The target is a bacterial DUF4019 domain-containing protein.

Target sequence: MKMHITKTLIATLILLAALPSGKAFAQEQQPSPAPVRDDASDPVVEKALAWLGDIDSGRYAQSWRNTSAGFQNAVTETDWEKALKSVRAPLGTLAKRQLQHCQQTSTLPGAPKGDYVVMQFATEFSRKKSAVETVTFSRESDGAWRASGYFIK

Starting minibinder sequence: SDFIDSIRFVLYWLRRWREVIVNDDDDDDDDDDDKNELIMMKILIKSGKRKVNKELKKVKKKGKDSEEEEELKEIRRMLDAMEEAVDIALKELS

Structure prediction before any mutation:
Amino acid sequence: MKMHITKTLIATLILLAALPSGKAFAQEQQPSPAPVRDDASDPVVEKALAWLGDIDSGRYAQSWRNTSAGFQNAVTETDWEKALKSVRAPLGTLAKRQLQHCQQTSTLPGAPKGDYVVMQFATEFSRKKSAVETVTFSRESDGAWRASGYFIK
Amino acid sequence: SDFIDSIRFVLYWLRRWREVIVNDDDDDDDDDDDKNELIMMKILIKSGKRKVNKELKKVKKKGKDSEEEEELKEIRRMLDAMEEAVDIALKELS
Repeated sequence: MKMHITKTLIATLILLAALPSGKAFAQEQQPSPAPVRDDASDPVVEKALAWLGDIDSGRYAQSWRNTSAGFQNAVTETDWEKALKSVRAPLGTLAKRQLQHCQQTSTLPGAPKGDYVVMQFATEFSRKKSAVETVTFSRESDGAWRASGYFIK
Repeated sequence: SDFIDSIRFVLYWLRRWREVIVNDDDDDDDDDDDKNELIMMKILIKSGKRKVNKELKKVKKKGKDSEEEEELKEIRRMLDAMEEAVDIALKELS
């Protein structure tokens, strides 16, 4: 279809993640989230890289087990495995991955209030020179950060 | 409810991806990548629909014509619409 669609989606996600948008849902203000965290040593980024490592290794079922309860409520392990295989297996092996953007926010449009970190990685695979992975982690009630969204284009 | 919050978050991700799919278009050689991404979306949409249908059965079994039932039906309509859009895009690429 179009490479410009992918770039537009990525730009839109970055813009949404940066907006102070908490007022639409509960008319409850939250303090502005912490500044954007673009540091690969950030604990949530380290968790995301480990989670992506499971996906890179073809351990798709394992990656599902490390998603949020909300994600698991909505998507079965079997369907997740099929979905990731369809999009990741053709790309081959990981060559390079670099964090491009990391934004913490308390709101995402159409989603419940919470604590979210939206990350974008520029990623190269043996069969695809340029891909962008968008990964969302959310903080669950037990305090743990778990994967709750994934795009690749 | 916890389930409704969960499924609304997944809808957020699917809605963002749909926006990419429905936008027109340059000529370009990435059709295989686009197809695989659409297949991923379709699998996730169908998974969500099965979960919503299972939850609808639970809500109806309680014998309530509740706000929860109506919200689940709205979510199902949104998933149906997204699946149709994905199917159209897949047909365009095939």

Every structure and every effect on binding described here is computed, not measured.

## Mutant 1

Q: With the starting binder as the template, what does Ser6→Gln/Tyr12→Val/Arg50→Val do?

A: It is expected to hurt badly. In the template, Ser6 meets target Gly70, Tyr12 lies against target Leu108, Pro109 and Ala111, and Arg50 forms a salt bridge with target Asp79. The mutant cannot be placed reliably; losing the ring and the charge may both contribute.

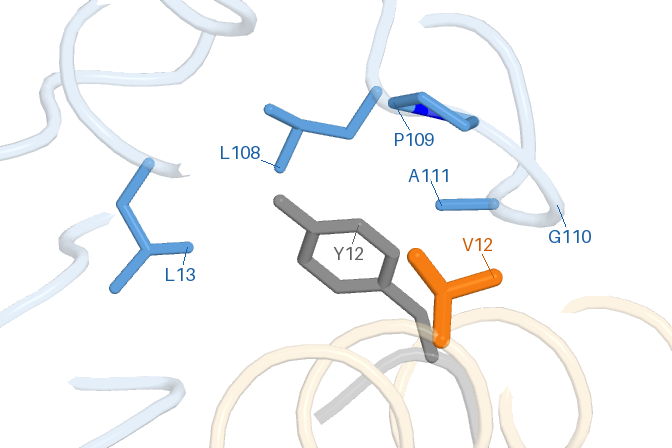
Tyr12→Val overlaid on the template pose near target Leu108, Pro109 and Ala111, with the old side chain gray, the new one orange and target residues blue. These views use one predicted model apiece and draw its polar contacts as dashes; only those that persist from model to model count as bonds in the text.

## Mutant 2

Q: How does Arg8→Glu, in the binder's first helix, fare?

A: By the model, binding becomes much less likely. Arg8 only grazes target Gly110, and the mutant's placement is uncertain, so contacts do not explain the result.

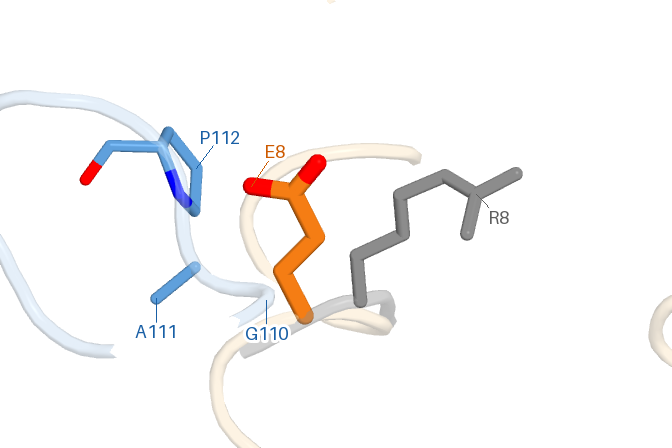
Arg8→Glu overlaid on the template pose beside target Gly110, Ala111 and Pro112.

## Mutant 3

Q: What follows from Arg16→Met/Asp28→Tyr?

A: The pair is expected to hurt. Template Arg16 rests against target Phe151, and Asp28, in the binder's loop, meets target Met1. Both charges disappear, but no dependable structure shows which change matters.

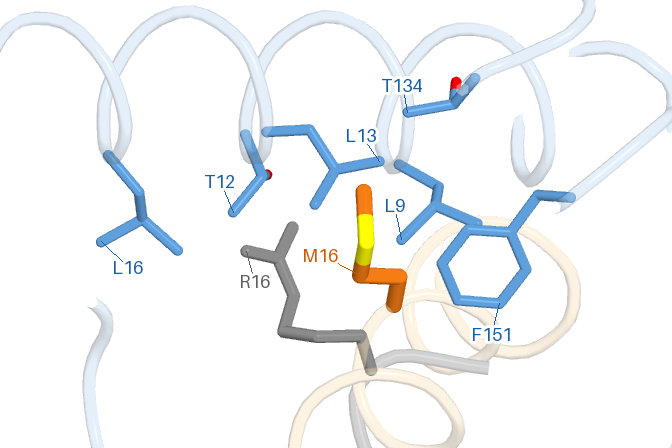
Arg16→Met overlaid on the template pose near target Leu13, Thr134 and Phe151.

## Mutant 4

Q: What does Asp24→Arg do in the binder's acidic loop?

A: The mutant is less likely to bind, by the model. Asp24 has no consistent target partner, and the new pose is uncertain. Arginine might be unwelcome near target Lys2 and Lys153, though no contact establishes this.

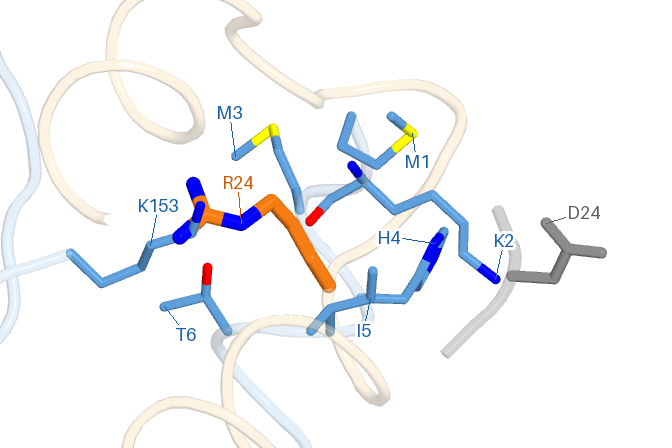
Asp24→Arg overlaid on the template pose near target Lys2, His4 and Lys153.

## Mutant 5

Q: How does Met40→Ala, in the binder's second helix, fare?

A: It is expected to help greatly, and this mutant becomes the template. Met40 touches target Trp80, Ala83, Leu84 and Val87, whereas alanine reaches only Ala83. The binder shifts: its Trp17 gains target Val87, its Phe9 trades target Pro112 for Thr136, and its Asn36 makes a backbone hydrogen bond to target Ser86, although its Leu44 loses target Val75. The smaller side chain probably lets the helices seat better.

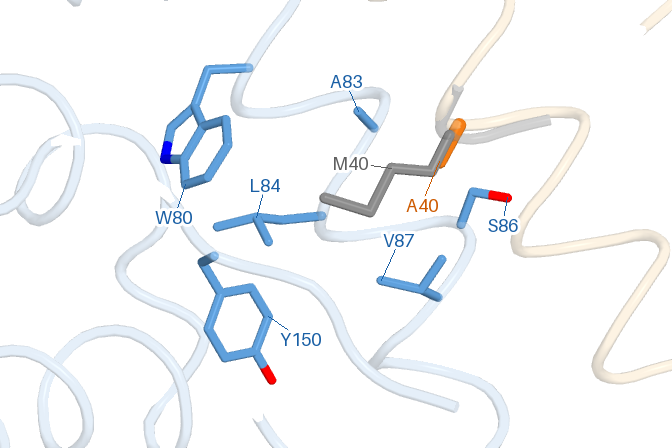
Met40→Ala with target Trp80, Ala83, Leu84 and Val87.

## Mutant 6

Q: What is the effect of Phe3→Leu/Phe9→Tyr/Val10→Pro?

A: The model makes binding far less likely. Template Phe3 meets target Asn73, Phe9 nestles among target residues including Leu108 and Tyr116, and Val10 covers target Ala74 and Val75. No reliable pose emerges. Proline may disrupt the first helix, but its effect is not isolated.

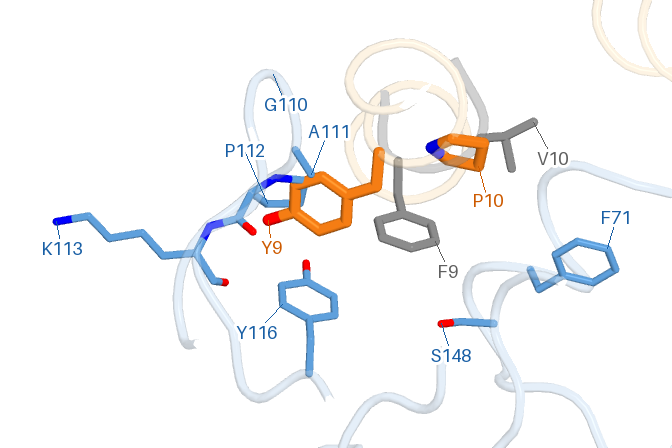
Phe9→Tyr/Val10→Pro overlaid on the template pose near target Phe71, Ala111 and Tyr116.

## Mutant 7

Q: What does Val22→Ala do in the first helix?

A: It is expected to make little difference, so the template stays. Neither side chain holds a lasting target contact here, which may explain the tolerance.

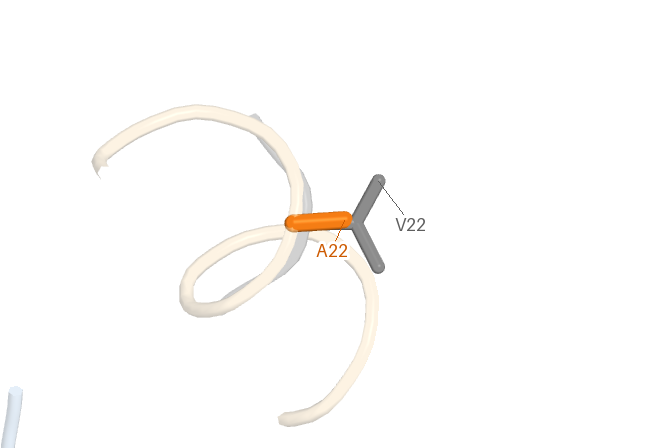
Val22→Ala, with no target residue close enough to draw.

## Mutant 8

Q: How does Glu37→Thr, in the second helix, fare?

A: This substitution is expected to hurt severely. Glu37 lies against target Val87, which the shorter threonine hardly reaches. The pose shifts, bringing binder Trp13 to target Thr136 and Ser148, while binder Phe3, Ile7 and Phe9 lose target Asn73, Ala74 and Leu108, respectively. Glutamate's reach or charge may keep the binder aligned.

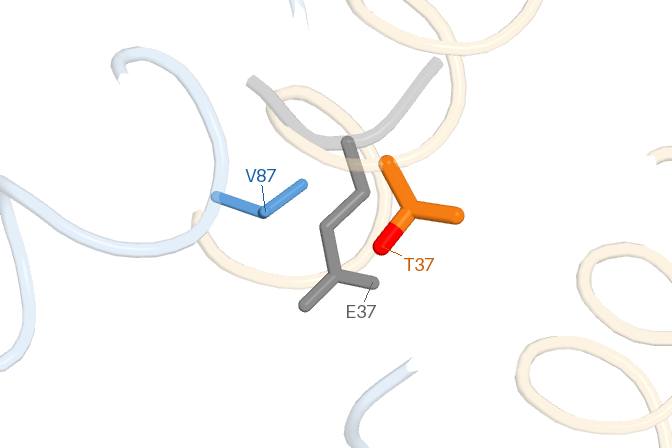
Glu37→Thr beside target Val87, with the old binder overlaid on the new pose.

## Mutant 9

Q: What follows from Asp5→Asn/Ile43→Val/Leu44→Tyr?

A: Binding is much less likely, by the model. Template Asp5 meets target Pro112, Ile43 meets target Asp79, Lys82 and Ala83, and Leu44 meets target Trp80 and Ala83. Valine may be too short or tyrosine too bulky against this target helix, but the mutant has no trustworthy pose.

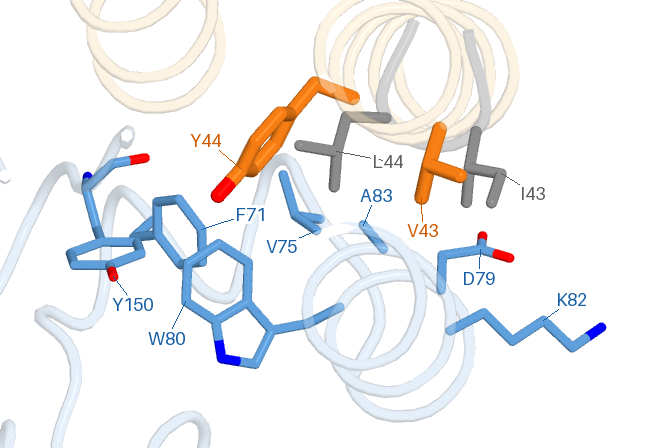
Ile43→Val/Leu44→Tyr overlaid on the template pose near target Asp79, Trp80 and Ala83.

## Mutant 10

Q: What does Trp13→Met/Ser47→Ile do?

A: Together they are expected to hurt greatly. Template Trp13 sits among target Phe71, Trp80, Gly149, Tyr150 and Phe151, hydrogen bonding to the Tyr150 backbone. Binder Ser47 hydrogen bonds to target Asp79 and the Thr76 backbone. Neither new side chain can donate such bonds, a plausible cause, though the mutant's placement is unresolved.

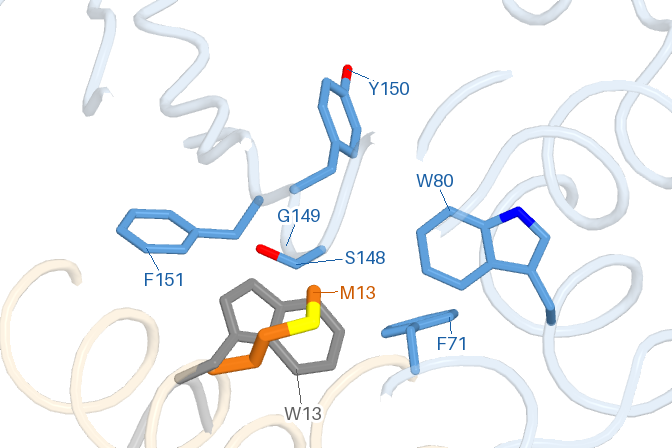
Trp13→Met overlaid on the template pose among target Phe71, Trp80, Tyr150 and Phe151.

## Mutant 11

Q: How does Asp29→Ser/Ala89→Tyr fare?

A: By the model, it is about as likely to bind as the template, which is kept. In the loop, Ser29 brushes target Lys153, whereas Asp29 has no regular partner. Position 89, in the binder's third helix, has none before or after.

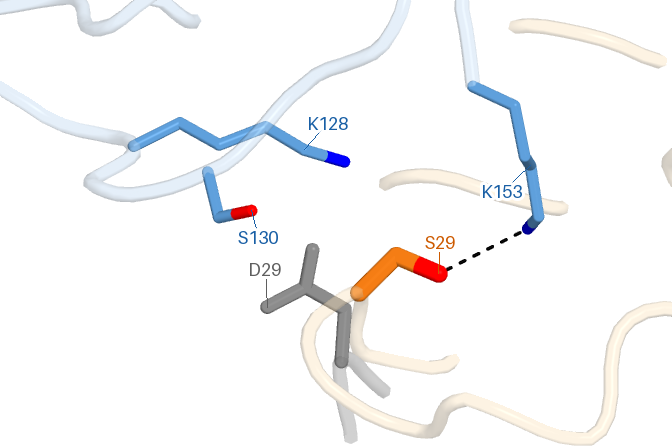
Asp29→Ser with target Lys128, Ser130 and Lys153.

## Mutant 12

Q: What is the effect of Phe9→Leu/Asp26→Asn/Leu38→Phe?

A: The combination is expected to help and becomes the template. Leu9 keeps target Tyr116 but gives up Leu108, Ala111, Thr136 and Ser148. Binder Tyr12 and Trp13 also lose target Ala111 and Trp80, respectively, while binder positions 26 and 38 have no persistent target partners. These contacts do not explain the gain, and no single substitution can take the credit.

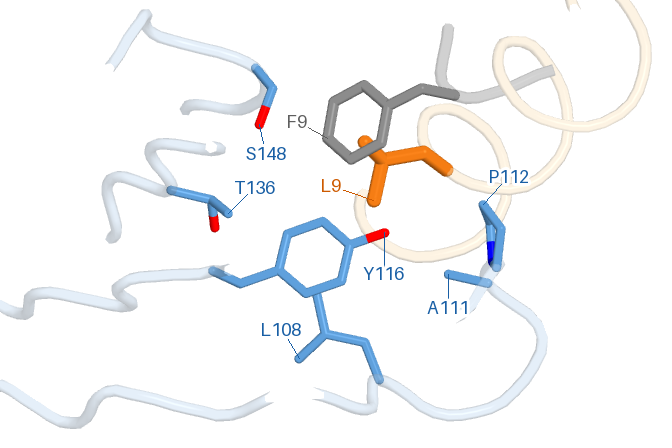
Phe9→Leu with target Leu108, Ala111, Tyr116, Thr136 and Ser148.

## Mutant 13

Q: What does Arg16→Pro/Trp17→Phe do?

A: It leaves the design far less likely to bind, by the model. Both template residues touch target Phe151, and Trp17 also meets target Val87 and hydrogen bonds to the target's Ile152 backbone. The new pose is uncertain, but proline may distort the helix, and a phenylalanine ring cannot make that bond.

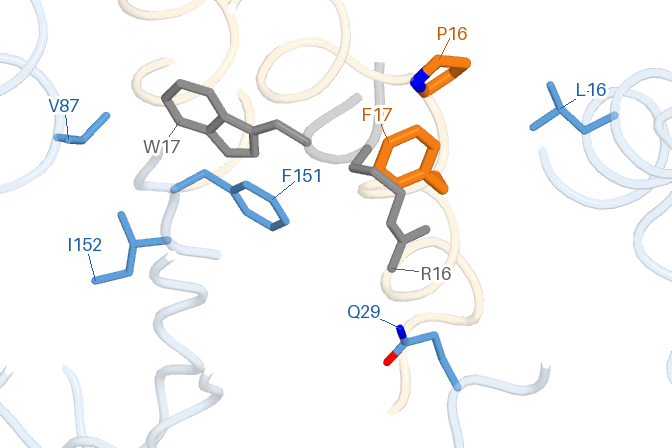
Arg16→Pro/Trp17→Phe overlaid on the template pose near target Val87, Phe151 and Ile152.

## Mutant 14

Q: What follows from Ile43→Val/Leu44→Gln?

A: This pair is expected to hurt substantially. The template's Ile43 and Leu44 cover the target helix around Trp80 and Ala83, and the mutant finds no convincing pose. Lost hydrophobic packing is a likely cause. Mutant 9 also carries Ile43→Val, so position 44 cannot be blamed alone.

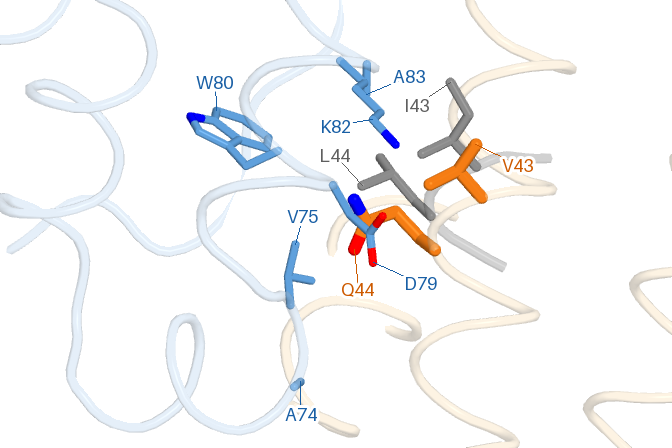
Ile43→Val/Leu44→Gln overlaid on the template pose near target Asp79, Trp80, Lys82 and Ala83.

## Mutant 15

Q: How does Trp13→Glu/Arg16→Met/Glu37→Arg fare?

A: The model finds it less likely to bind. Glu13 keeps target Gly149 and hydrogen bonds to the backbone of target Tyr150 instead of Ser148, but loses Phe71. Met16 retains target Phe151. Arg37 leaves target Val87 and Lys153 and bonds to the Ile152 backbone, while binder Trp17 loses its bond there. Arg37 also approaches target Lys128, so charge repulsion may add to the lost aromatic packing.

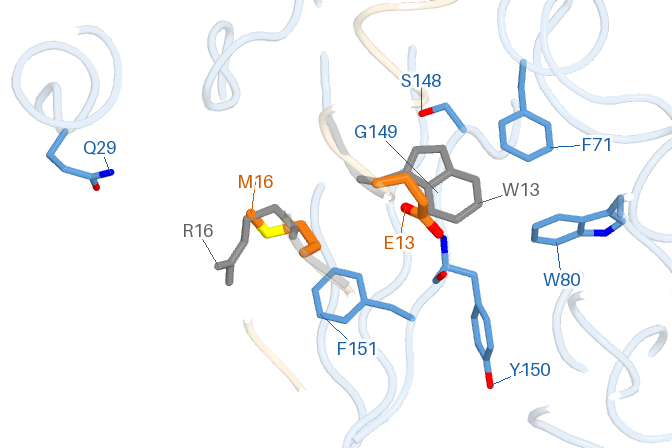
Trp13→Glu/Arg16→Met with target Phe71, Gly149, Tyr150 and Phe151.

## Mutant 16

Q: What is the effect of Asp24→Glu/Asn36→His?

A: It is expected neither to help nor to hurt appreciably, and the template stays. Glu24 reaches target Lys153 more fully than aspartate does. His36 keeps the backbone hydrogen bond to target Ser86 and adds contact with Pro90. Extra contact need not improve predicted binding.

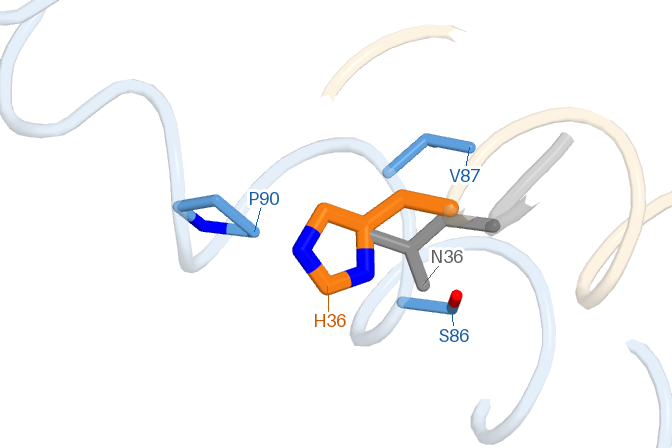
Asn36→His with target Ser86, Val87 and Pro90.

## Mutant 17

Q: What does Asp29→Ser/Gly48→Ser do?

A: This mutant is more likely to bind, by the model, and becomes the template. Asp29 and Gly48 only skim target Lys2 and Ala74, respectively. Now Ser29 hydrogen bonds to target Lys153, Ser48 bonds to the Ala74 backbone, and binder Leu44 and Ser47 gain target Val75 as binder Val10 loses it. Asp29→Ser also appears in the neutral Mutant 11, hinting that Ser48 matters, but the backgrounds differ.

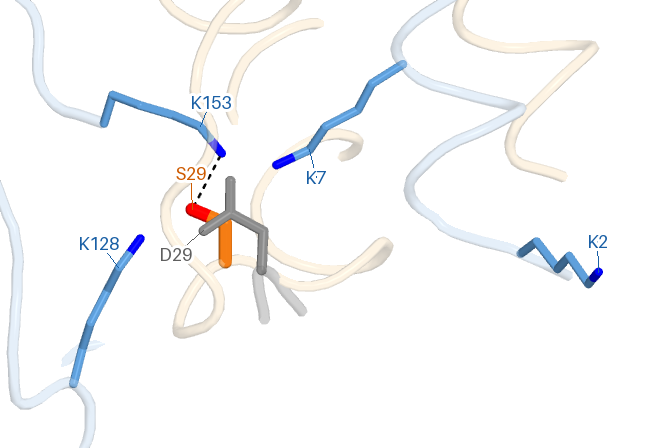
Asp29→Ser with target Lys2, Lys7, Lys128 and Lys153.

## What the target wants

Mutant 17 is the best design overall and, by the model, is far more likely to bind than the start. It carries Phe9→Leu/Asp26→Asn/Asp29→Ser/Leu38→Phe/Met40→Ala/Gly48→Ser.

Final sequence: SDFIDSIRLVLYWLRRWREVIVNDDNDDSDDDDDKNEFIAMKILIKSSKRKVNKELKKVKKKGKDSEEEEELKEIRRMLDAMEEAVDIALKELS

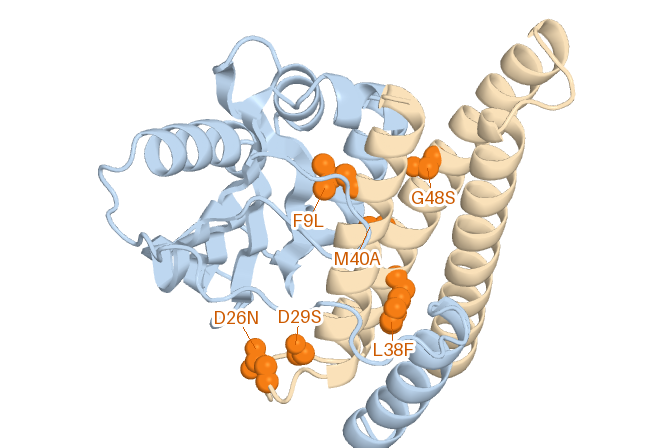
The final complex, with the target pale blue, the binder pale orange and side chains that differ from the start as orange spheres.

On the binder's first helix, the predictions favor tryptophans at 13 and 17, which combine packing around target Phe151 with hydrogen bonds to the target's strand backbone. Leu9, Tyr12 and Arg16 add contact with target Tyr116, Leu108 and Phe151, respectively. On the second helix, they favor a small alanine at 40, hydrophobic Ile43 and Leu44 around target Ala83, and glutamate at 37 beside target Val87 and Lys153. Serines at 47 and 48 supply hydrogen bonds, and Arg50 pairs with target Asp79.

The predictions disfavor methionine at 40, threonine at 37 and charge reversal at 8 or 24, each compared singly. Less certainly, since the evidence comes from combined substitutions, they argue against putting proline in the first helix, replacing either interface tryptophan, or altering the Ile43 and Leu44 pair.